# Designing a nanobody against a ComK regulator

The target is a YlbF/YmcA-like protein from Bacillota, annotated as a control of competence regulator ComK. The sequence used here may be just one domain of it.

Target: MGLFSKKKKEKIDFDAVFKEQYKSINQLMMQANDELDFVIKESLLKVVVEKYDELLMLIDQGAQFDKAHFQSLKESAVHQLESVHQINQDC

The binder is a 114-residue nanobody, starting from: QVQLQESGGGLVQAGGSLRLSCAASGSDLSRYLMGWYRQAPGKQREFVAISLGSILLYAGSVKGRFTISRDNAKNTVYLQMNSLEPEDTAVYYCNVSYRGTEYWGQGTQVTVSA

This is the structural model for those sequences.
Amino acid sequence: MGLFSKKKKEKIDFDAVFKEQYKSINQLMMQANDELDFVIKESLLKVVVEKYDELLMLIDQGAQFDKAHFQSLKESAVHQLESVHQINQDC
Amino acid sequence: QVQLQESGGGLVQAGGSLRLSCAASGSDLSRYLMGWYRQAPGKQREFVAISLGSILLYAGSVKGRFTISRDNAKNTVYLQMNSLEPEDTAVYYCNVSYRGTEYWGQGTQVTVSA
Repeated sequence: MGLFSKKKKEKIDFDAVFKEQYKSINQLMMQANDELDFVIKESLLKVVVEKYDELLMLIDQGAQFDKAHFQSLKESAVHQLESVHQINQDC
Repeated sequence: QVQLQESGGGLVQAGGSLRLSCAASGSDLSRYLMGWYRQAPGKQREFVAISLGSILLYAGSVKGRFTISRDNAKNTVYLQMNSLEPEDTAVYYCNVSYRGTEYWGQGTQVTVSA
């Protein structure tokens, strides 16, 4: 059980999954930055924050990326989301 | 300390469908990798599908036919298996893992007859 479990886990390329997820995040951020409707912008930023959290989970599973760096990027996205959320609440 | 209970296996004819379930005891597993592996007689255990948050991965041999989903409120992961083929015959195992620690269920037999 244990020997085969380790071998099977090593066949999943978590670095490739991480890179694809990060590419998706960057595309969503470009879309959010161009969005003029703040309700839509808030929805896009919510997805960005969720996807950043998933990047951190991928690092926990063994993707070889700097967790502190991507934690900081997630925190920046959370700050942007909170700002847009507040604007939408004040309307 | 996670305990896993699989269910939903059985005998089905080729082209049929089955839905496997794996219920996990106790903990909030929302940050855990949860998934399915299978082992046919005389073969090594192989990856079938995993879920990590909204990220879903499938083995090439099952892509488009199998769907993994999870219900975090019930700590349960599902595998919907459609268009089943005799080559899908195996014991299917639930796997849950976090930061190098992993848990396995006892397995459920799936048999697909021609």

The site combines an N-terminal loop, including K9 and I12, with helices that present hydrophobic F14, M57 and L58 alongside polar D53, E54, D60 and Q61. Numbering is sequential along each chain, with no antibody scheme.

All structures and binding outcomes here are computed, not measured. Each design is compared with the parent sequence, meaning the best one so far.

## Y98R

Q: Binder Y98, in CDR3, only grazes target D60 and Q61. What would you expect from Y98R?

A: Expect stronger binding. R98 forms a salt bridge with D60, and binder R99 gains a backbone hydrogen bond there, although binder I55 leaves target V17. Pairing opposite charges probably explains the gain. This becomes the parent sequence.

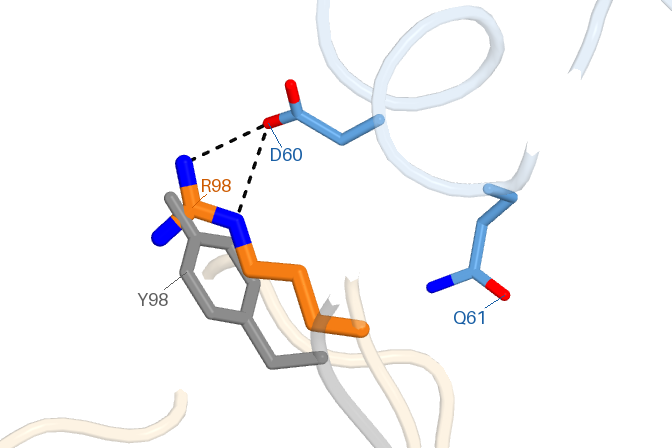
Y98R beside D60 and Q61, with the old side chain gray, the new one orange and target residues blue. The close-ups each come from a single predicted structure, whose polar contacts are dashed; the text counts only contacts that most of the models share.

## L52K and R99M

Q: Binder L52, in CDR2, rests against target M57 and L58. R99, in CDR3, bonds to D60 through backbone and salt bridge, but lies near positive K67. Is the L52K, R99M variant a stronger binder?

A: No, it is predicted to be far weaker, with no reliable pose. A lysine charge among hydrophobic residues is a plausible cause, but the replacements cannot be separated.

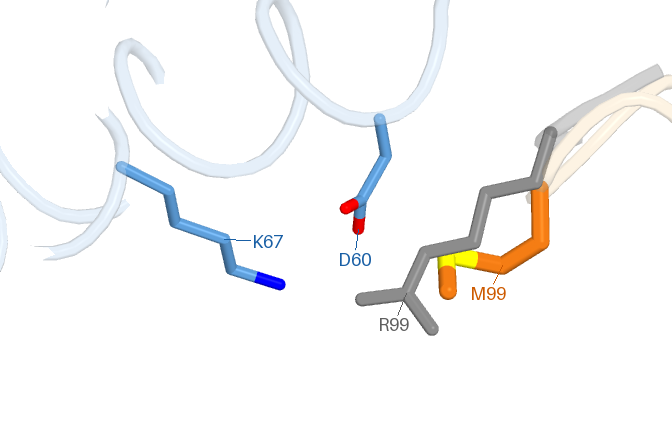
R99M near target D60 and K67, laid onto the parent's pose.

## L52F and R99G

Q: Starting from those same contacts, predict the effect of L52F with R99G on complex formation.

A: It is predicted to be strongly disfavoured. The binder shifts, F52 keeps target M57 but loses L58, and G99 scarcely reaches D60. Either a bulky ring or a more flexible CDR3 could be responsible.

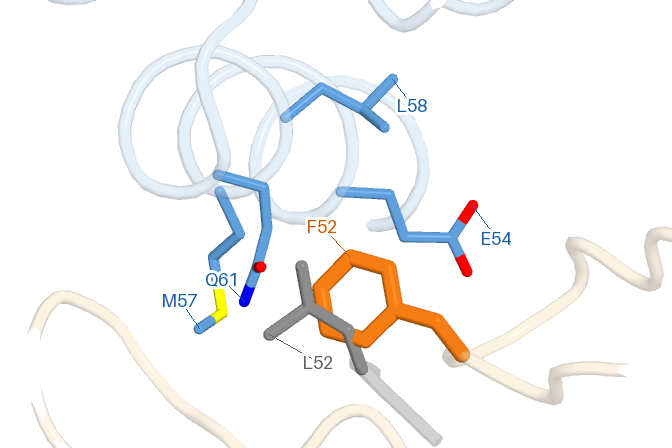
L52F with target E54, M57, L58 and Q61.

## S97D

Q: Binder S97, in CDR3, hydrogen-bonds to target Q61, including a backbone bond. What would you expect from S97D?

A: Expect much weaker binding. D97 forms a salt bridge with target K9, but the pose moves, and the Q61 bonds and several CDR3 contacts with D60 disappear. The new charge pair seems to cost more than it brings.

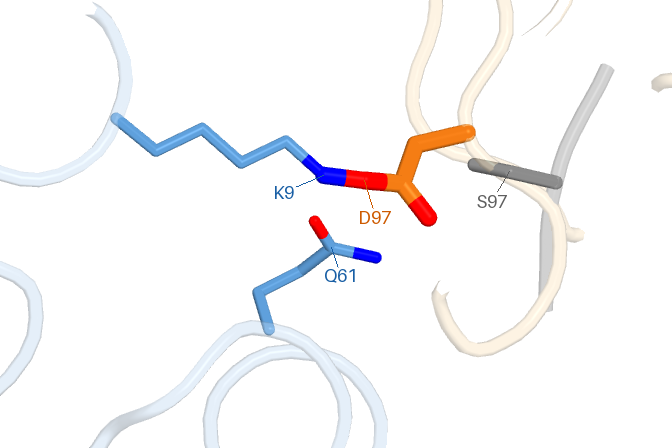
S97D with target K9 and Q61.

## I55W and S97N

Q: Binder I55, in CDR2, lies against target E54 and L58, while S97 bonds to Q61. Is the I55W, S97N variant a stronger binder?

A: No, predicted binding is far weaker, and no convincing pose emerges. Both side chains grow, so crowding at either position is possible.

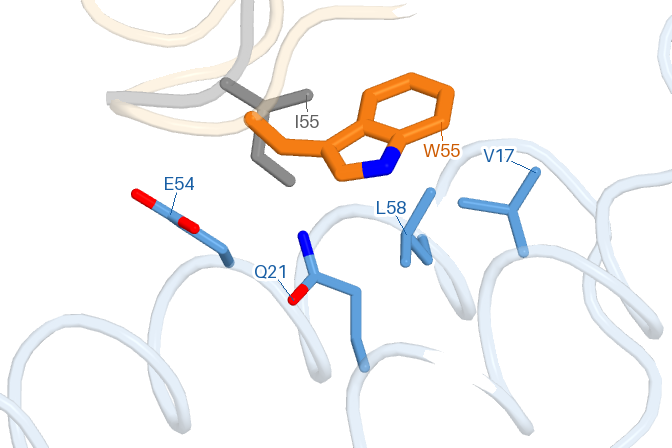
I55W with target V17, Q21, E54 and L58.

## L33Y

Q: Binder L33, in CDR1, nestles against target F14 and Q61. Predict the effect of L33Y on complex formation.

A: It is predicted to be heavily disfavoured. The model finds no dependable placement, perhaps because tyrosine is too large for this space.

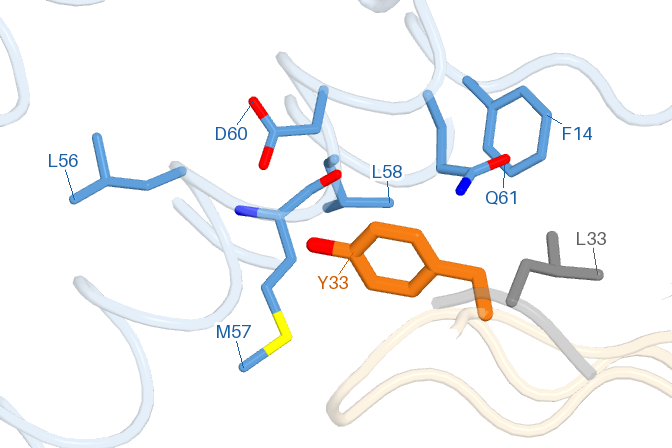
L33Y laid onto the parent's pose, with target F14, L56, M57, L58, D60 and Q61.

## D28N and R99F

Q: Binder D28, in CDR1, has no lasting target contact. R99 holds target D60 and sits near K67. What would you expect from D28N with R99F?

A: Expect stronger binding. N28 still makes no stable contact. F99 gives up the salt bridge but keeps the backbone bond and packing with D60. Relieving repulsion from K67 may help, though neither replacement can take sole credit. Both join the parent sequence.

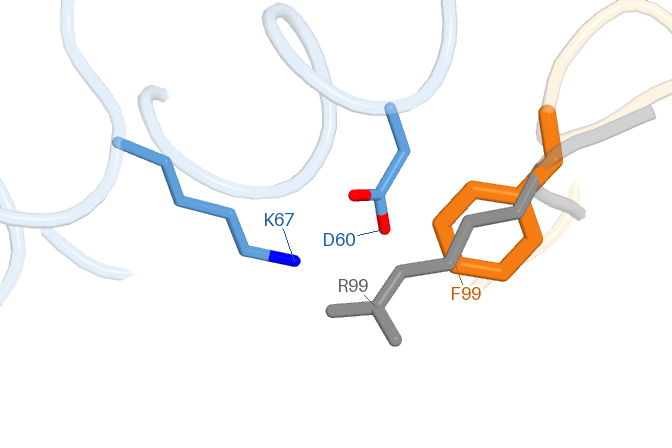
R99F with target D60 and K67.

## N95E

Q: Binder N95, in CDR3, hydrogen-bonds to target K9. Is the N95E variant a stronger binder?

A: Yes, it is predicted to be stronger. E95 forms a salt bridge with K9. Binder E102 stops packing against that lysine, but framework Q44 and R45 gain contacts along K8 and K9. The charge pair likely helps settle the target's loop against the nanobody. N95E is carried forward.

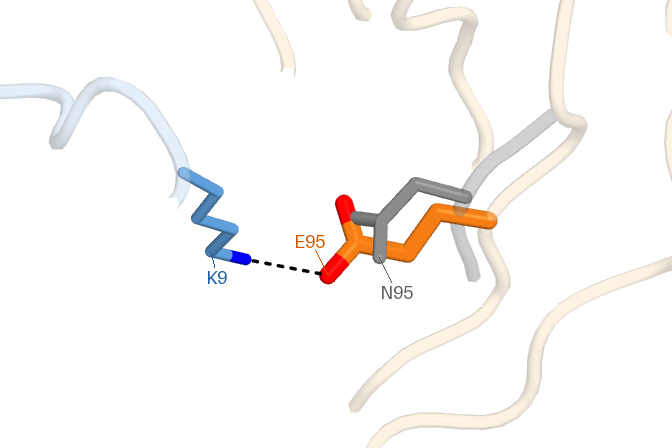
N95E with target K9.

## S54A

Q: Binder S54, in CDR2, hydrogen-bonds to target E54, including a backbone bond. Predict the effect of S54A on complex formation.

A: It is predicted to be about unaffected. A54 keeps the backbone bond, suggesting that the serine hydroxyl is dispensable. The parent sequence retains serine.

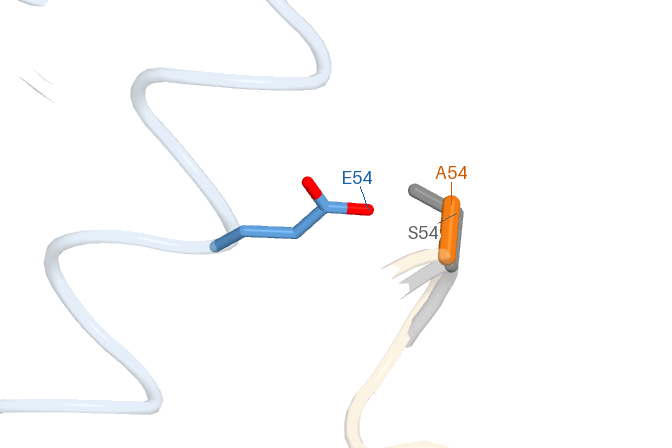
S54A with target E54.

## L33E

Q: Binder L33 touches target F14 and Q61. What would you expect from L33E?

A: Expect far weaker binding. E33 touches only Q61, and the pose shifts, breaking binder R45's hold on the target loop and S97's backbone bond to Q61. A carboxylate probably suits this partly hydrophobic spot poorly.

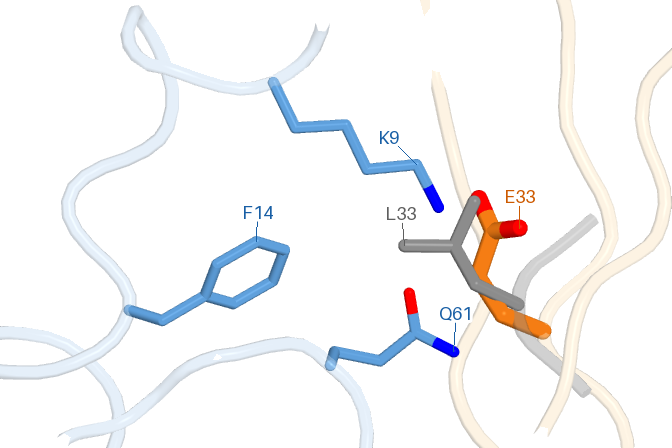
L33E with target K9, F14 and Q61.

## R31Y and R98A

Q: Binder R31, in CDR1, pairs with target D53 and leans on M57, while R98 pairs with D60. Is the R31Y, R98A variant a stronger binder?

A: No, it is predicted to be much weaker. Y31 keeps only M57, A98 has no steady partner, and the binder moves. Losing salt bridges to the acidic helix is the likely cause, though each arginine's share is unknown.

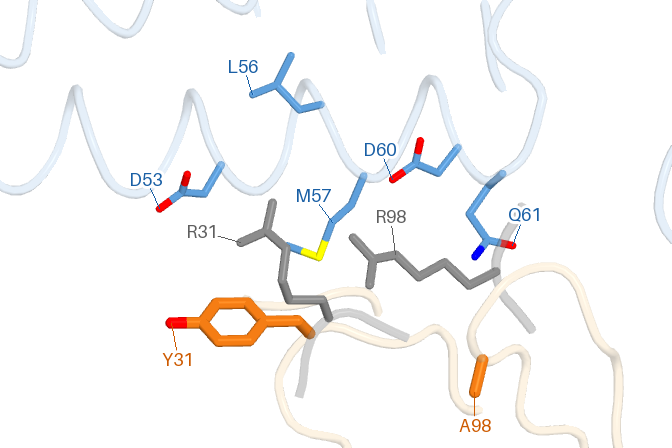
R31Y and R98A with target D53, L56, M57, D60 and Q61.

## S97Q

Q: Binder S97 still bonds to target Q61. Predict the effect of S97Q on complex formation.

A: It is predicted to be strongly disfavoured. Q97 keeps the backbone bond but trades the other Q61 hydrogen bond for one to K9, and binder R98 stops packing against D60. These modest changes hardly explain the drop, but every variant with a larger residue here fares badly, suggesting a need for serine's compactness.

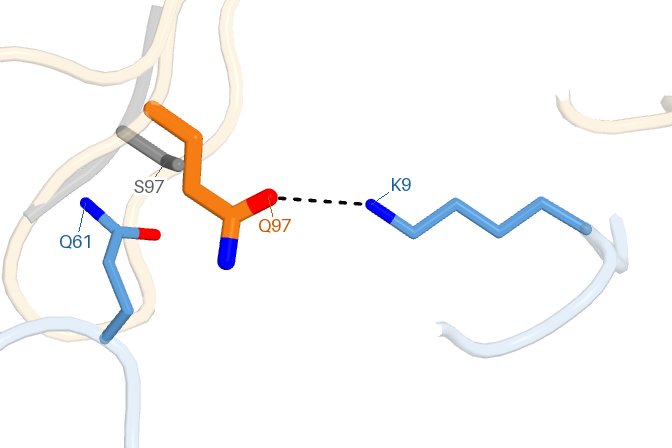
S97Q with target K9 and Q61.

## E95W

Q: Binder E95 forms a salt bridge with target K9. What would you expect from E95W?

A: Expect much weaker binding. No trustworthy pose is found. Tryptophan adds bulk and lacks the side-chain oxygen that both asparagine and glutamate offer the lysine, which may explain the loss.

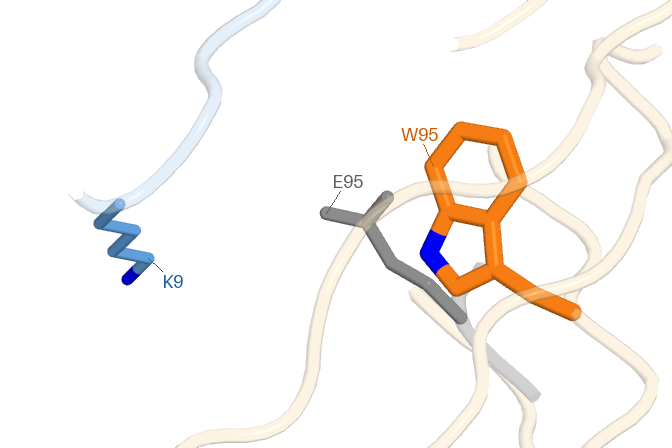
E95W with target K9.

## L33I and L52V

Q: Binder L33 contacts target F14 and Q61, and L52 contacts M57 and L58. Is the L33I, L52V variant a stronger binder?

A: No, the prediction is far weaker binding. V52 keeps both partners and I33 exchanges F14 for M57, but the pose shifts and framework contacts with K8 and K9 are lost. Shape apparently matters as well as hydrophobicity, though either replacement could be the cause.

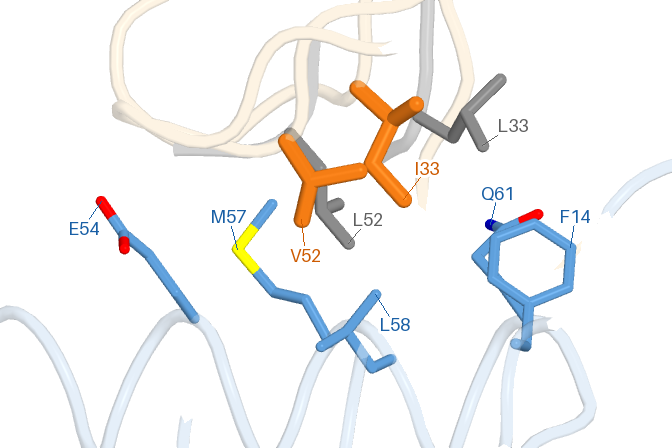
L33I and L52V with target F14, E54, M57, L58 and Q61.

## F99R

Q: Binder F99 lies against target D60 and bonds to its backbone. Predict the effect of F99R on complex formation.

A: Little change is predicted, so F99 stays. Arginine restores the D60 salt bridge and the like charge near K67, which may offset each other. This also cautions against crediting the earlier gain to phenylalanine alone.

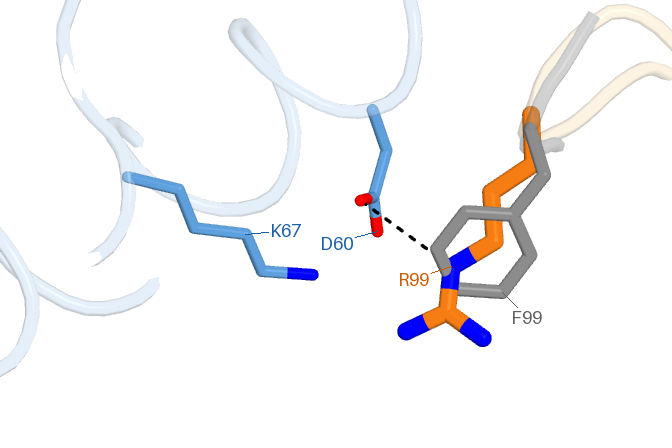
F99R with target D60 and K67.

## L52D

Q: Binder L52 sits against target M57 and L58. What would you expect from L52D?

A: Expect far weaker binding. The variant has no credible pose. Aspartate probably sacrifices hydrophobic packing while bringing negative charge close to target E54.

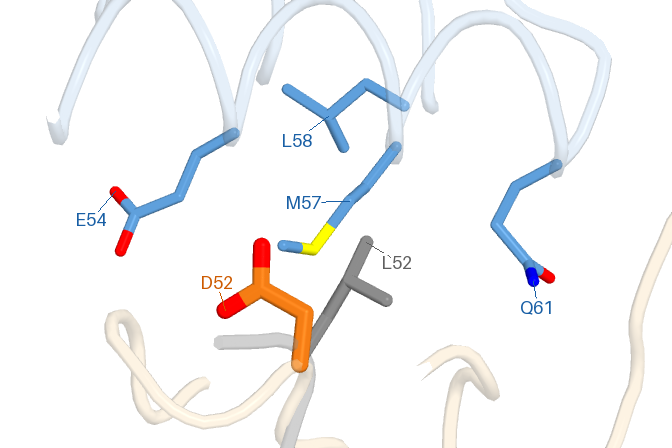
L52D laid onto the parent's pose, with target E54, M57, L58 and Q61.

## L33V

Q: Binder L33 rests on target F14 and Q61. Is the L33V variant a stronger binder?

A: No, it is predicted to bind about as well, and leucine stays. V33 keeps Q61 but loses F14. That contact therefore seems optional, pointing to charge as the trouble with L33E.

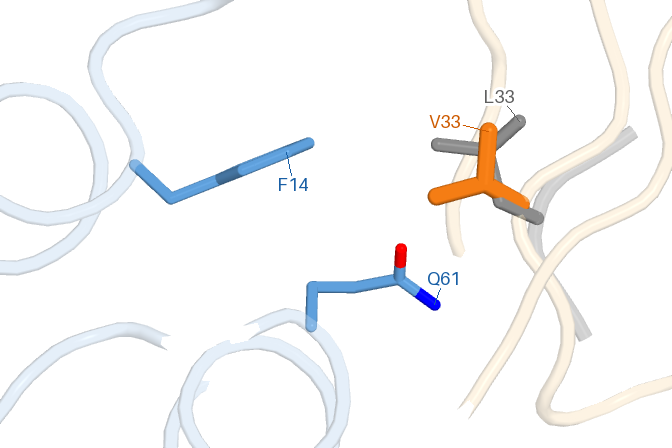
L33V with target F14 and Q61.

## The resulting sequence

The best design carries D28N, N95E, Y98R and R99F. It has a confidently modelled interface and is predicted to bind far better than the start.

Final sequence: QVQLQESGGGLVQAGGSLRLSCAASGSNLSRYLMGWYRQAPGKQREFVAISLGSILLYAGSVKGRFTISRDNAKNTVYLQMNSLEPEDTAVYYCEVSRFGTEYWGQGTQVTVSA

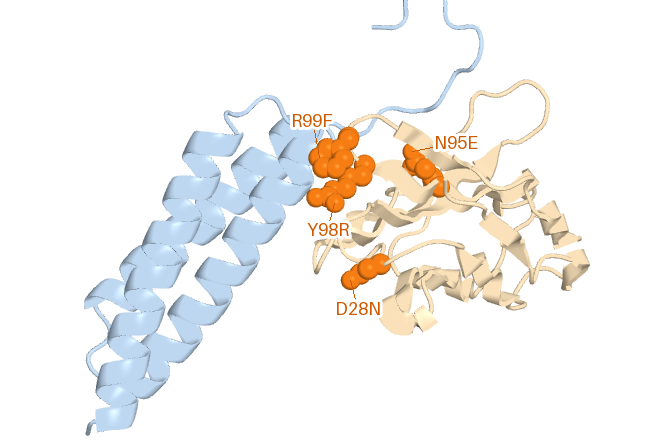
The final complex, with the target pale blue, the binder pale orange and side chains that differ from the start as orange spheres.

## What this target wants

The predictions favor complementary charges around a hydrophobic centre. Binder R31 and R98 meet target D53 and D60, while binder E95 and E102 meet K9. Framework R45, F47 and their neighbours hold the target's loop.

In the centre, they favor aliphatic side chains on the binder: leucine at 52 against M57 and L58, isoleucine at 55, and leucine or valine at 33. Position 97 does best with a small serine bonded to Q61. Positions 54 and 99 make backbone bonds and allow some choice, accepting serine or alanine and phenylalanine or arginine, respectively.

The predictions argue against acidic residues at 33 or 52, large aromatics at 33 or 95, enlarging S97, and removing R31 and R98 together. They favor a new salt bridge only where the surrounding fit survives.